Scientist: The target is a DUF6966 domain-containing protein from the Brucella/Ochrobactrum group.

Target sequence: MHPDLATLCSDVDKIVAILRTHNVHGWASVLEKGASEIRLSDFHGVIRILHCYGGMGTLNDIIIYEQDGRLFDALRTRIYQKADAIRAEENTIARAGFNPLT

Starting minibinder: MSERARAYARAYQADPRSAEVERLVDDVVEELLGEPGFGRVLQEATDDDALREGPARWILERLN

The two are predicted to dock like this:
């Protein structure tokens, strides 16, 4: 697995653990599915993760309090930045004949 | 509302534990993430049954 994808999956594992500790199981499940797809070489996992980031009512609205909050905020930002950068690189090498990832 | 989301809701009504529900739920949830208010369904889900039921209920409420 490319190191950037491996690092993304590792960050997702960490944020999922925080989310589940705080009983936010729905978002954790979506992110977990994304990471599992990446581990199976399915690029859609990157897109699934990015769909968690949007306007109001998304992962961006979740607040984790106390000590976990700082780590959660950092992981949420880092995951977006890595996933977006990976998607941008893939768009430069667009695949012919398939539904585009962008 | 997409045909896939409608198909999911129908499959859930027929059999919440069917292979069809399991096959569709993750992609339907991803599709619904763009809809206002759907994120609360994910935030409030407490177990795997709620993760299947919540999206189905959300869809059905908006078909009427």
């Amino acid at each position: 697995m490319h190191p950037d994808l491996a690092t993304l999956c590792s960050d997702v594992d960490k944020i999922v653990a925080i989310l589940r500790t705080h009983n936010v199981h729905g978002w954790a499940s979506v992110l977990e599915k994304g990471a599992s797809e990446i581990r199976l070489s399915d690029f859609h996992g990157v897109i699934r993760i990015l769909h968690c980031y949007g306007g109001m009512g998304t992962l961006n609205d979740i607040i984790i309090y106390e000590q976990d909050g700082r780590l959660f905020d950092a992981l949420r930002t880092r995951i977006y930045q890595k996933a977006d950068a990976i998607r941008a690189e893939e768009n430069t090498i667009a695949r012919a004949g398939f539904n585009p990832l962008t | 509302m997409s045909e896939r989301a409608r198909a999911y809701a129908r499959a859930y009504q027929a059999d919440p534990r069917s292979a069809e529900v399991e096959r569709l739920v993750d992609d339907v949830v991803e599709e619904l993430l763009g809809e206002p208010g759907f994120g609360r369904v994910l935030q409030e889900a407490t177990d795997d049954d709620a993760l299947r039921e919540g999206p189905a209920r959300w869809i059905l409420e908006r078909l009427n």

All structures and binding effects here are predicted from computer models, not measured.

The first mutant changes the binder's Asp26 to Gly, Leu42 to Arg, Ala45 to Glu and Thr46 to Ser. What happens?

Colleague: Asp26 pairs with target Lys33 and hydrogen-bonds to Arg48, Leu42 rests against target Gly26, Trp27 and Val30, and the two loop residues graze target His25. The mutant is predicted to diminish binding sharply, leaving no reliable bound arrangement. Losing a salt bridge while pushing charge into a nonpolar patch may explain it. The starting design remains the template.

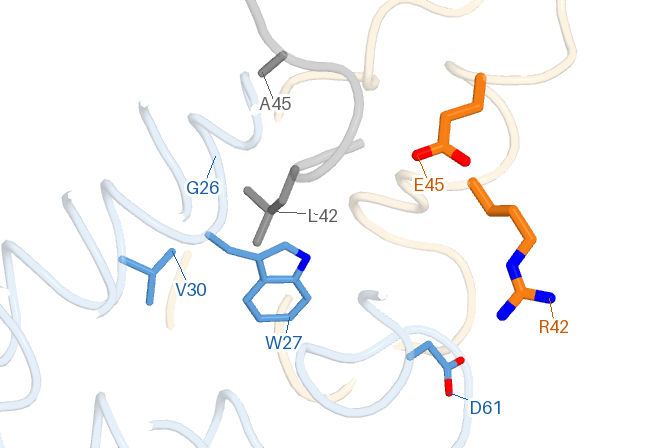
Leu42 to Arg and Ala45 to Glu are overlaid on the template's pose, with old side chains gray, new ones orange, and target Gly26, Trp27, Val30 and Asp61 blue. Here and below, any dashes link polar atoms that lie close in one sampled model; only those that persist from model to model count as bonds in the text.

Scientist: What about Thr46 to Tyr with Leu51 to His?

Colleague: Thr46 brushes target His25, while Leu51, in helix 4, lightly meets target Gly26 and Ser29. This is expected to be a much weaker binder. Such faint contacts don't explain the loss, though the new rings might crowd the interface.

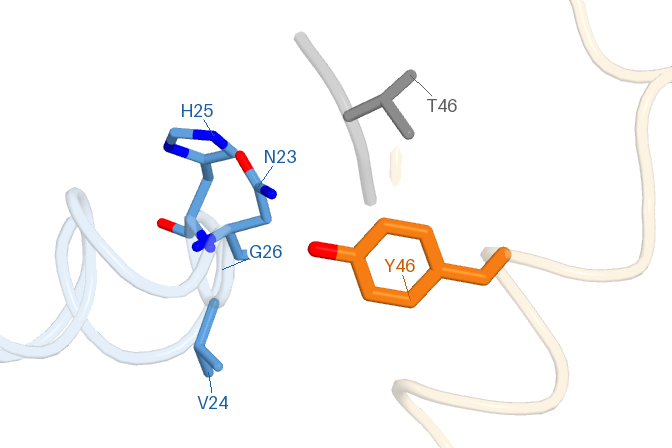
Thr46 to Tyr is overlaid on the template's pose near target Asn23, Val24, His25 and Gly26.

Scientist: And Leu42 to Trp with Ala45 to Gly?

Colleague: Besides its packing, Leu42 in helix 3 shares a backbone hydrogen bond with target Gly26, which Ala45 also skims. The pair is predicted to diminish binding greatly. Tryptophan may be too bulky for leucine's space, and glycine may loosen the loop.

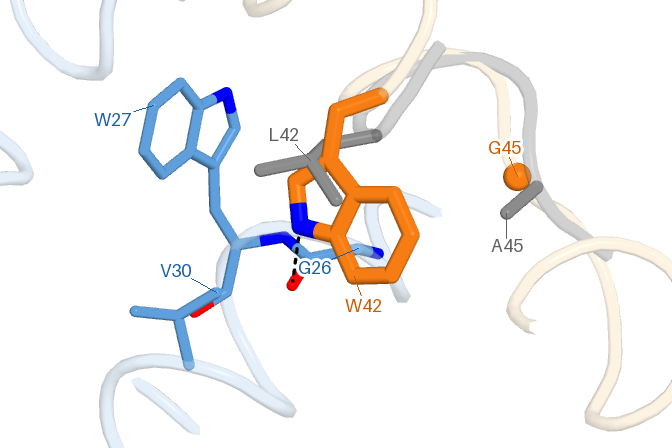
Leu42 to Trp and Ala45 to Gly appear with target Gly26, Trp27 and Val30.

Scientist: How do Asp26 to Glu, Glu30 to Leu, Leu33 to Glu and Gln43 to Thr fare?

Colleague: Along helix 2, Asp26 pairs with target Lys33, Glu30 bonds to target His44, His51 and Arg48, and Leu33 covers target Trp27, His51 and Cys52. Gln43 leans on target Ile62. A far weaker binder is expected. The edits at 30 and 33 probably reverse the chemistry needed, offering hydrocarbon to polar partners and charge to an aromatic surface.

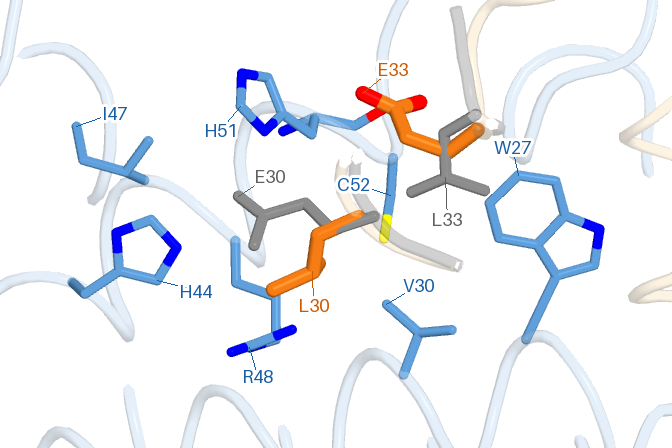
Glu30 to Leu and Leu33 to Glu are overlaid on the template's pose beside target Trp27, His44, Arg48 and His51.

Scientist: What comes of Arg40 to Met and Gln43 to Tyr?

Colleague: Both sit in helix 3, where Arg40 has no lasting target contact and Gln43 meets target Ile62. Together they are predicted to boost binding, and both enter the template. Tyr43 spans target Val24 and Ile62, Met40 grazes target Gly57, and the backbone of binder Gly39 gains a hydrogen bond to target Trp27. The ring plausibly covers more nonpolar surface, although either edit could contribute.

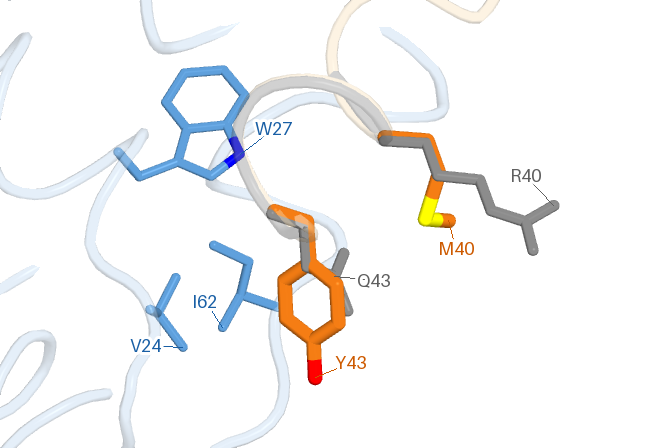
Gln43 to Tyr and Arg40 to Met appear with target Val24, Trp27 and Ile62.

Scientist: Suppose the edits are Asp26 to Tyr, Asp27 to Gln, Leu33 to Lys and Ala45 to His.

Colleague: The aspartates form salt bridges with target Lys33 and Arg48, though Asp27 also lies near the like-charged target Glu37. Leu33 sits against target Trp27, and Ala45 skims target Asn23, His25 and Gly26. This set is predicted to diminish binding severely. Losing both bridges and charging a nonpolar contact likely outweighs any relief from repulsion.

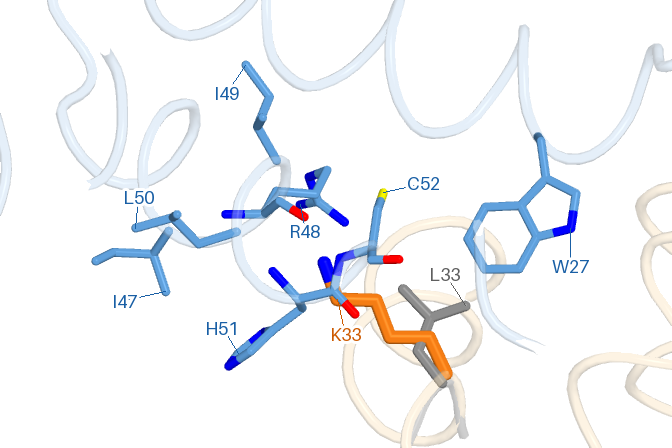
Leu33 to Lys is overlaid on the template's pose among target Trp27, Arg48, His51 and Cys52.

Scientist: What about Glu30 to Ile with Tyr43 to Phe?

Colleague: Glu30 engages target His44, Arg48 and His51, and Tyr43 covers target Val24 and Ile62. The mutant is expected to be a much weaker binder. Phenylalanine keeps the ring, whereas isoleucine cannot replace glutamate's polar bonds, so I suspect position 30, though the effects aren't separated.

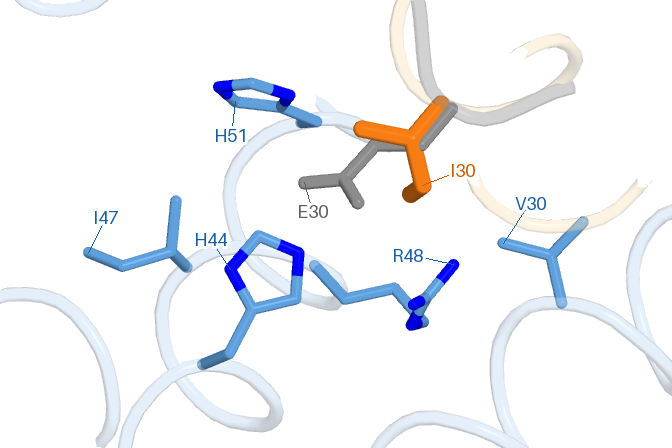
Glu30 to Ile is shown with target Val30, His44, Ile47, Arg48 and His51.

Scientist: And Pro55 to Val with Trp58 to Phe?

Colleague: Neither of these helix 4 residues keeps contact with the target. The edits are predicted to boost binding, so the template takes both. The new side chains also stay off the target, but binder Ala45 gains a backbone hydrogen bond with target His25. Direct contacts at the edited positions don't explain the gain; perhaps the helix settles differently and positions the nearby loop better.

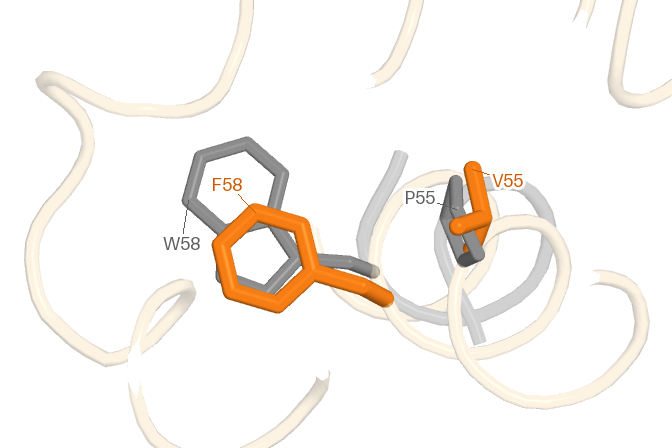
Pro55 to Val and Trp58 to Phe are shown with no target residue close enough to draw.

Scientist: How does Leu33 to Lys with Leu42 to Val do?

Colleague: Both leucines press against target Trp27, with Leu33 also reaching target His51 and Cys52, and Leu42 target Gly26 and Val30. The combination is predicted to diminish binding greatly. Lysine would be costly to bury, and the shorter valine may leave a gap.

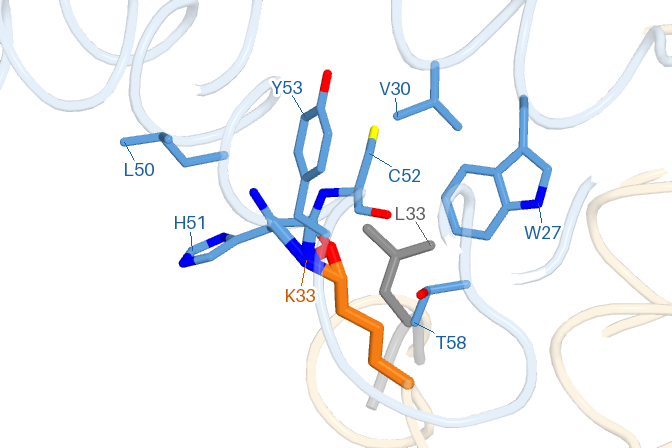
Leu33 to Lys appears beside target Trp27, Val30, His51 and Cys52.

Scientist: What follows from Asp26 to Asn and Glu30 to Arg?

Colleague: These acids pair with target Lys33 and Arg48, respectively. The result is expected to be a far weaker binder. Asparagine removes one negative charge and arginine reverses the other, probably turning attraction to this positive patch into repulsion.

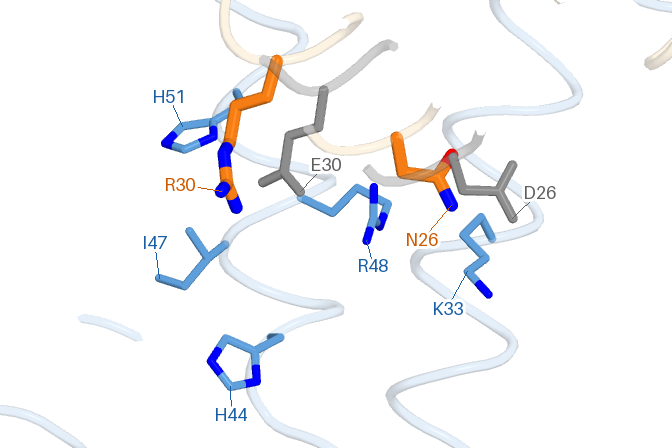
Glu30 to Arg and Asp26 to Asn appear with target Lys33, His44, Arg48 and His51.

Scientist: Consider Gln13 to Glu, Val25 to Leu, Val29 to Thr and Asp48 to Gln.

Colleague: Val29 brushes target Val30, and the other three have no consistent target partner. This is expected to be a stronger binder, and all four edits join the template. Gln48, in helix 4, now hydrogen-bonds to target His25, and binder Leu51 settles against that histidine. Thr29 keeps the light contact, while Glu13 and Leu25 stay off the target. Glutamine's longer reach may be what helps, but it isn't tested alone.

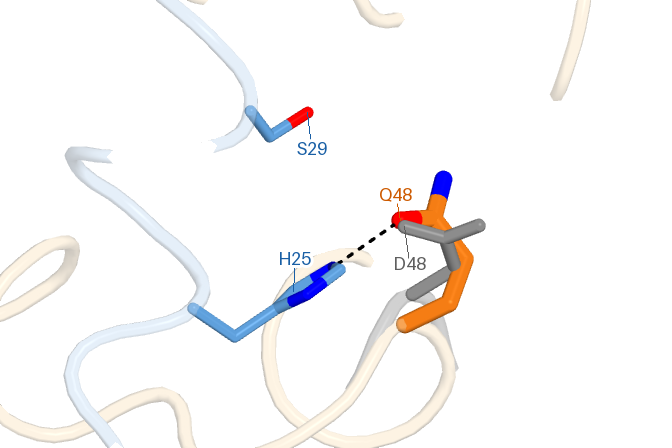
Asp48 to Gln is shown with target His25 and Ser29.

Scientist: What about Asp27 to Gly, Glu30 to Ile, Leu42 to Met and Ala45 to Ser?

Colleague: Both acids pair with target Arg48, Leu42 lies against target Trp27 and Val30, and Ala45 now shares backbone bonds with target His25 and Gly26. These edits are predicted to diminish binding sharply. Depriving that arginine of both salt bridges is a likely cause, and glycine could also destabilize helix 2.

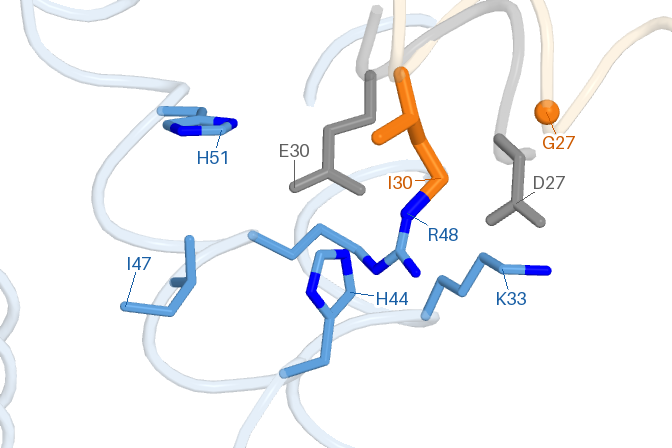
Glu30 to Ile and Asp27 to Gly appear with target Lys33, His44, Arg48 and His51.

Scientist: And Glu30 to Asp, Leu42 to Asn, Gln48 to Tyr and Leu51 to Ile?

Colleague: Glu30 links target His44, Arg48 and His51, Leu42 covers target Trp27 and Val30, and Gln48 and Leu51 hold target His25. A much weaker binder is expected. Aspartate keeps the charge but may fall short of its partners. With nonpolar packing and the histidine contacts also altered, the blame cannot be assigned.

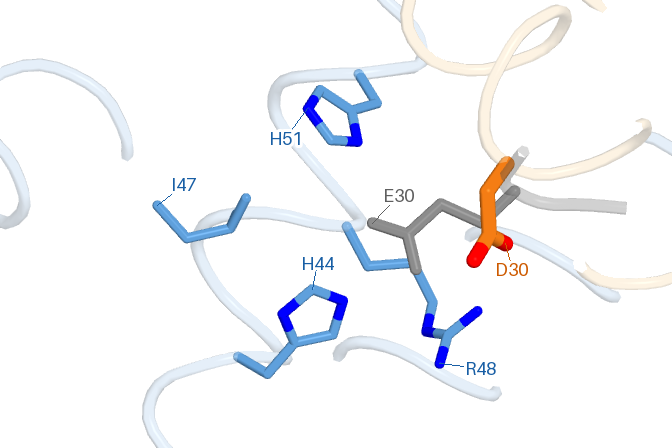
Glu30 to Asp is overlaid on the template's pose near target His44, Ile47, Arg48 and His51.

Scientist: How about Glu30 to Asn, Leu33 to Phe, Leu42 to His and Thr46 to Val?

Colleague: Glu30 has those same polar partners, the leucines flank target Trp27, and Thr46 now rests on target Asn23. This mutant is predicted to diminish binding heavily. Asparagine cannot form the salt bridge, and rigid rings may fit poorly where the leucines sit.

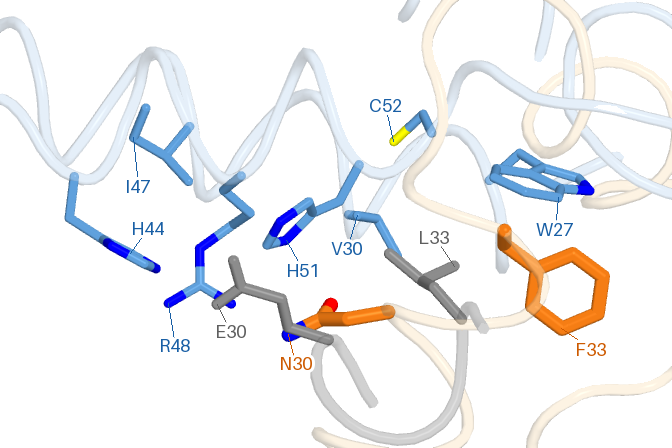
Glu30 to Asn and Leu33 to Phe are overlaid on the template's pose beside target Trp27, His44, Arg48 and His51.

Scientist: What do Tyr43 to Val and Leu51 to Ser do?

Colleague: Tyr43 lies across target Val24 and Ile62, and Leu51 against target His25. The mutant is expected to be a far weaker binder. Both replacements are smaller, so they probably leave those surfaces uncovered.

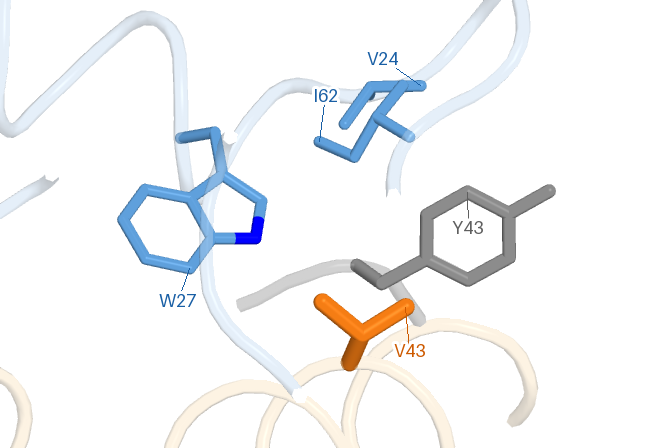
Tyr43 to Val is overlaid on the template's pose near target Val24, Trp27 and Ile62.

Scientist: And Glu30 to Gly with Leu33 to Glu?

Colleague: Glu30 bonds to target His44, Arg48 and His51, while Leu33 meets target Trp27 and His51. The pair is predicted to diminish binding greatly. Helix 2 keeps its net charge, which suggests that placement matters: an acid facing the tryptophan is a poor substitute for one facing the arginine.

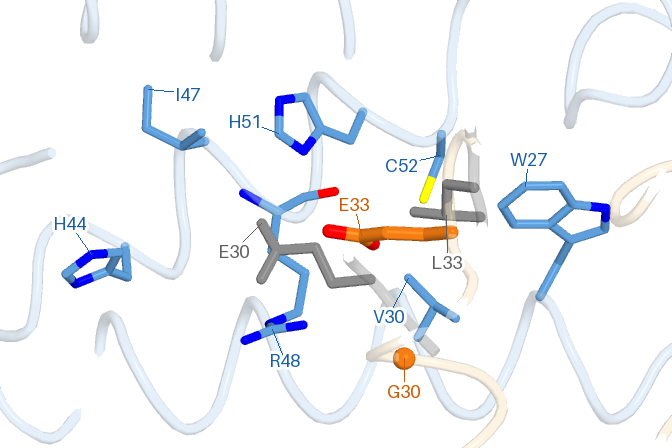
Leu33 to Glu and Glu30 to Gly appear with target Trp27, His44, Arg48 and His51.

Scientist: Which design comes out best overall?

Colleague: The template carrying Glu13, Leu25, Thr29, Met40, Tyr43, Gln48, Val55 and Phe58. Its interface is modelled with confidence, and it is expected to be a much stronger binder than the starting design.

Final sequence: MSERARAYARAYEADPRSAEVERLLDDVTEELLGEPGFGMVLYEATDQDALREGVARFILERLN

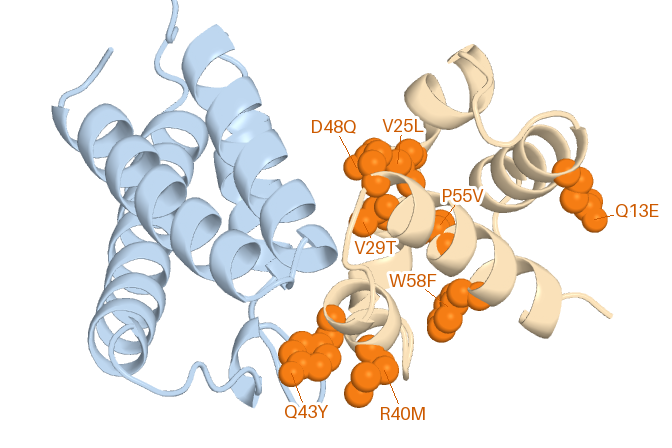
The whole final complex shows the target in pale blue and the binder in pale orange, with side chains that differ from the start as orange spheres.

Scientist: So what does this target want from a binder?

Colleague: The predictions favor acids on helix 2: Asp26 facing target Lys33, Asp27 facing target Arg48, and Glu30 reaching target His44, Arg48 and His51. They favor leucines at binder positions 33 and 42 around target Trp27, and a broad side chain such as Tyr43 over target Val24 and Ile62. Binder Gln48 and Leu51 supply hydrogen bonds and packing at target His25, Thr46 meets target Asn23, and the backbones of binder Gly39, Leu42 and Ala45 fasten the target stretch from His25 to Trp27.

They disfavor removing or reversing those acids, putting charge or rings at 33 and 42, and shrinking 43 and 51. Every mutant combines edits, so these preferences are inferred from patterns across them.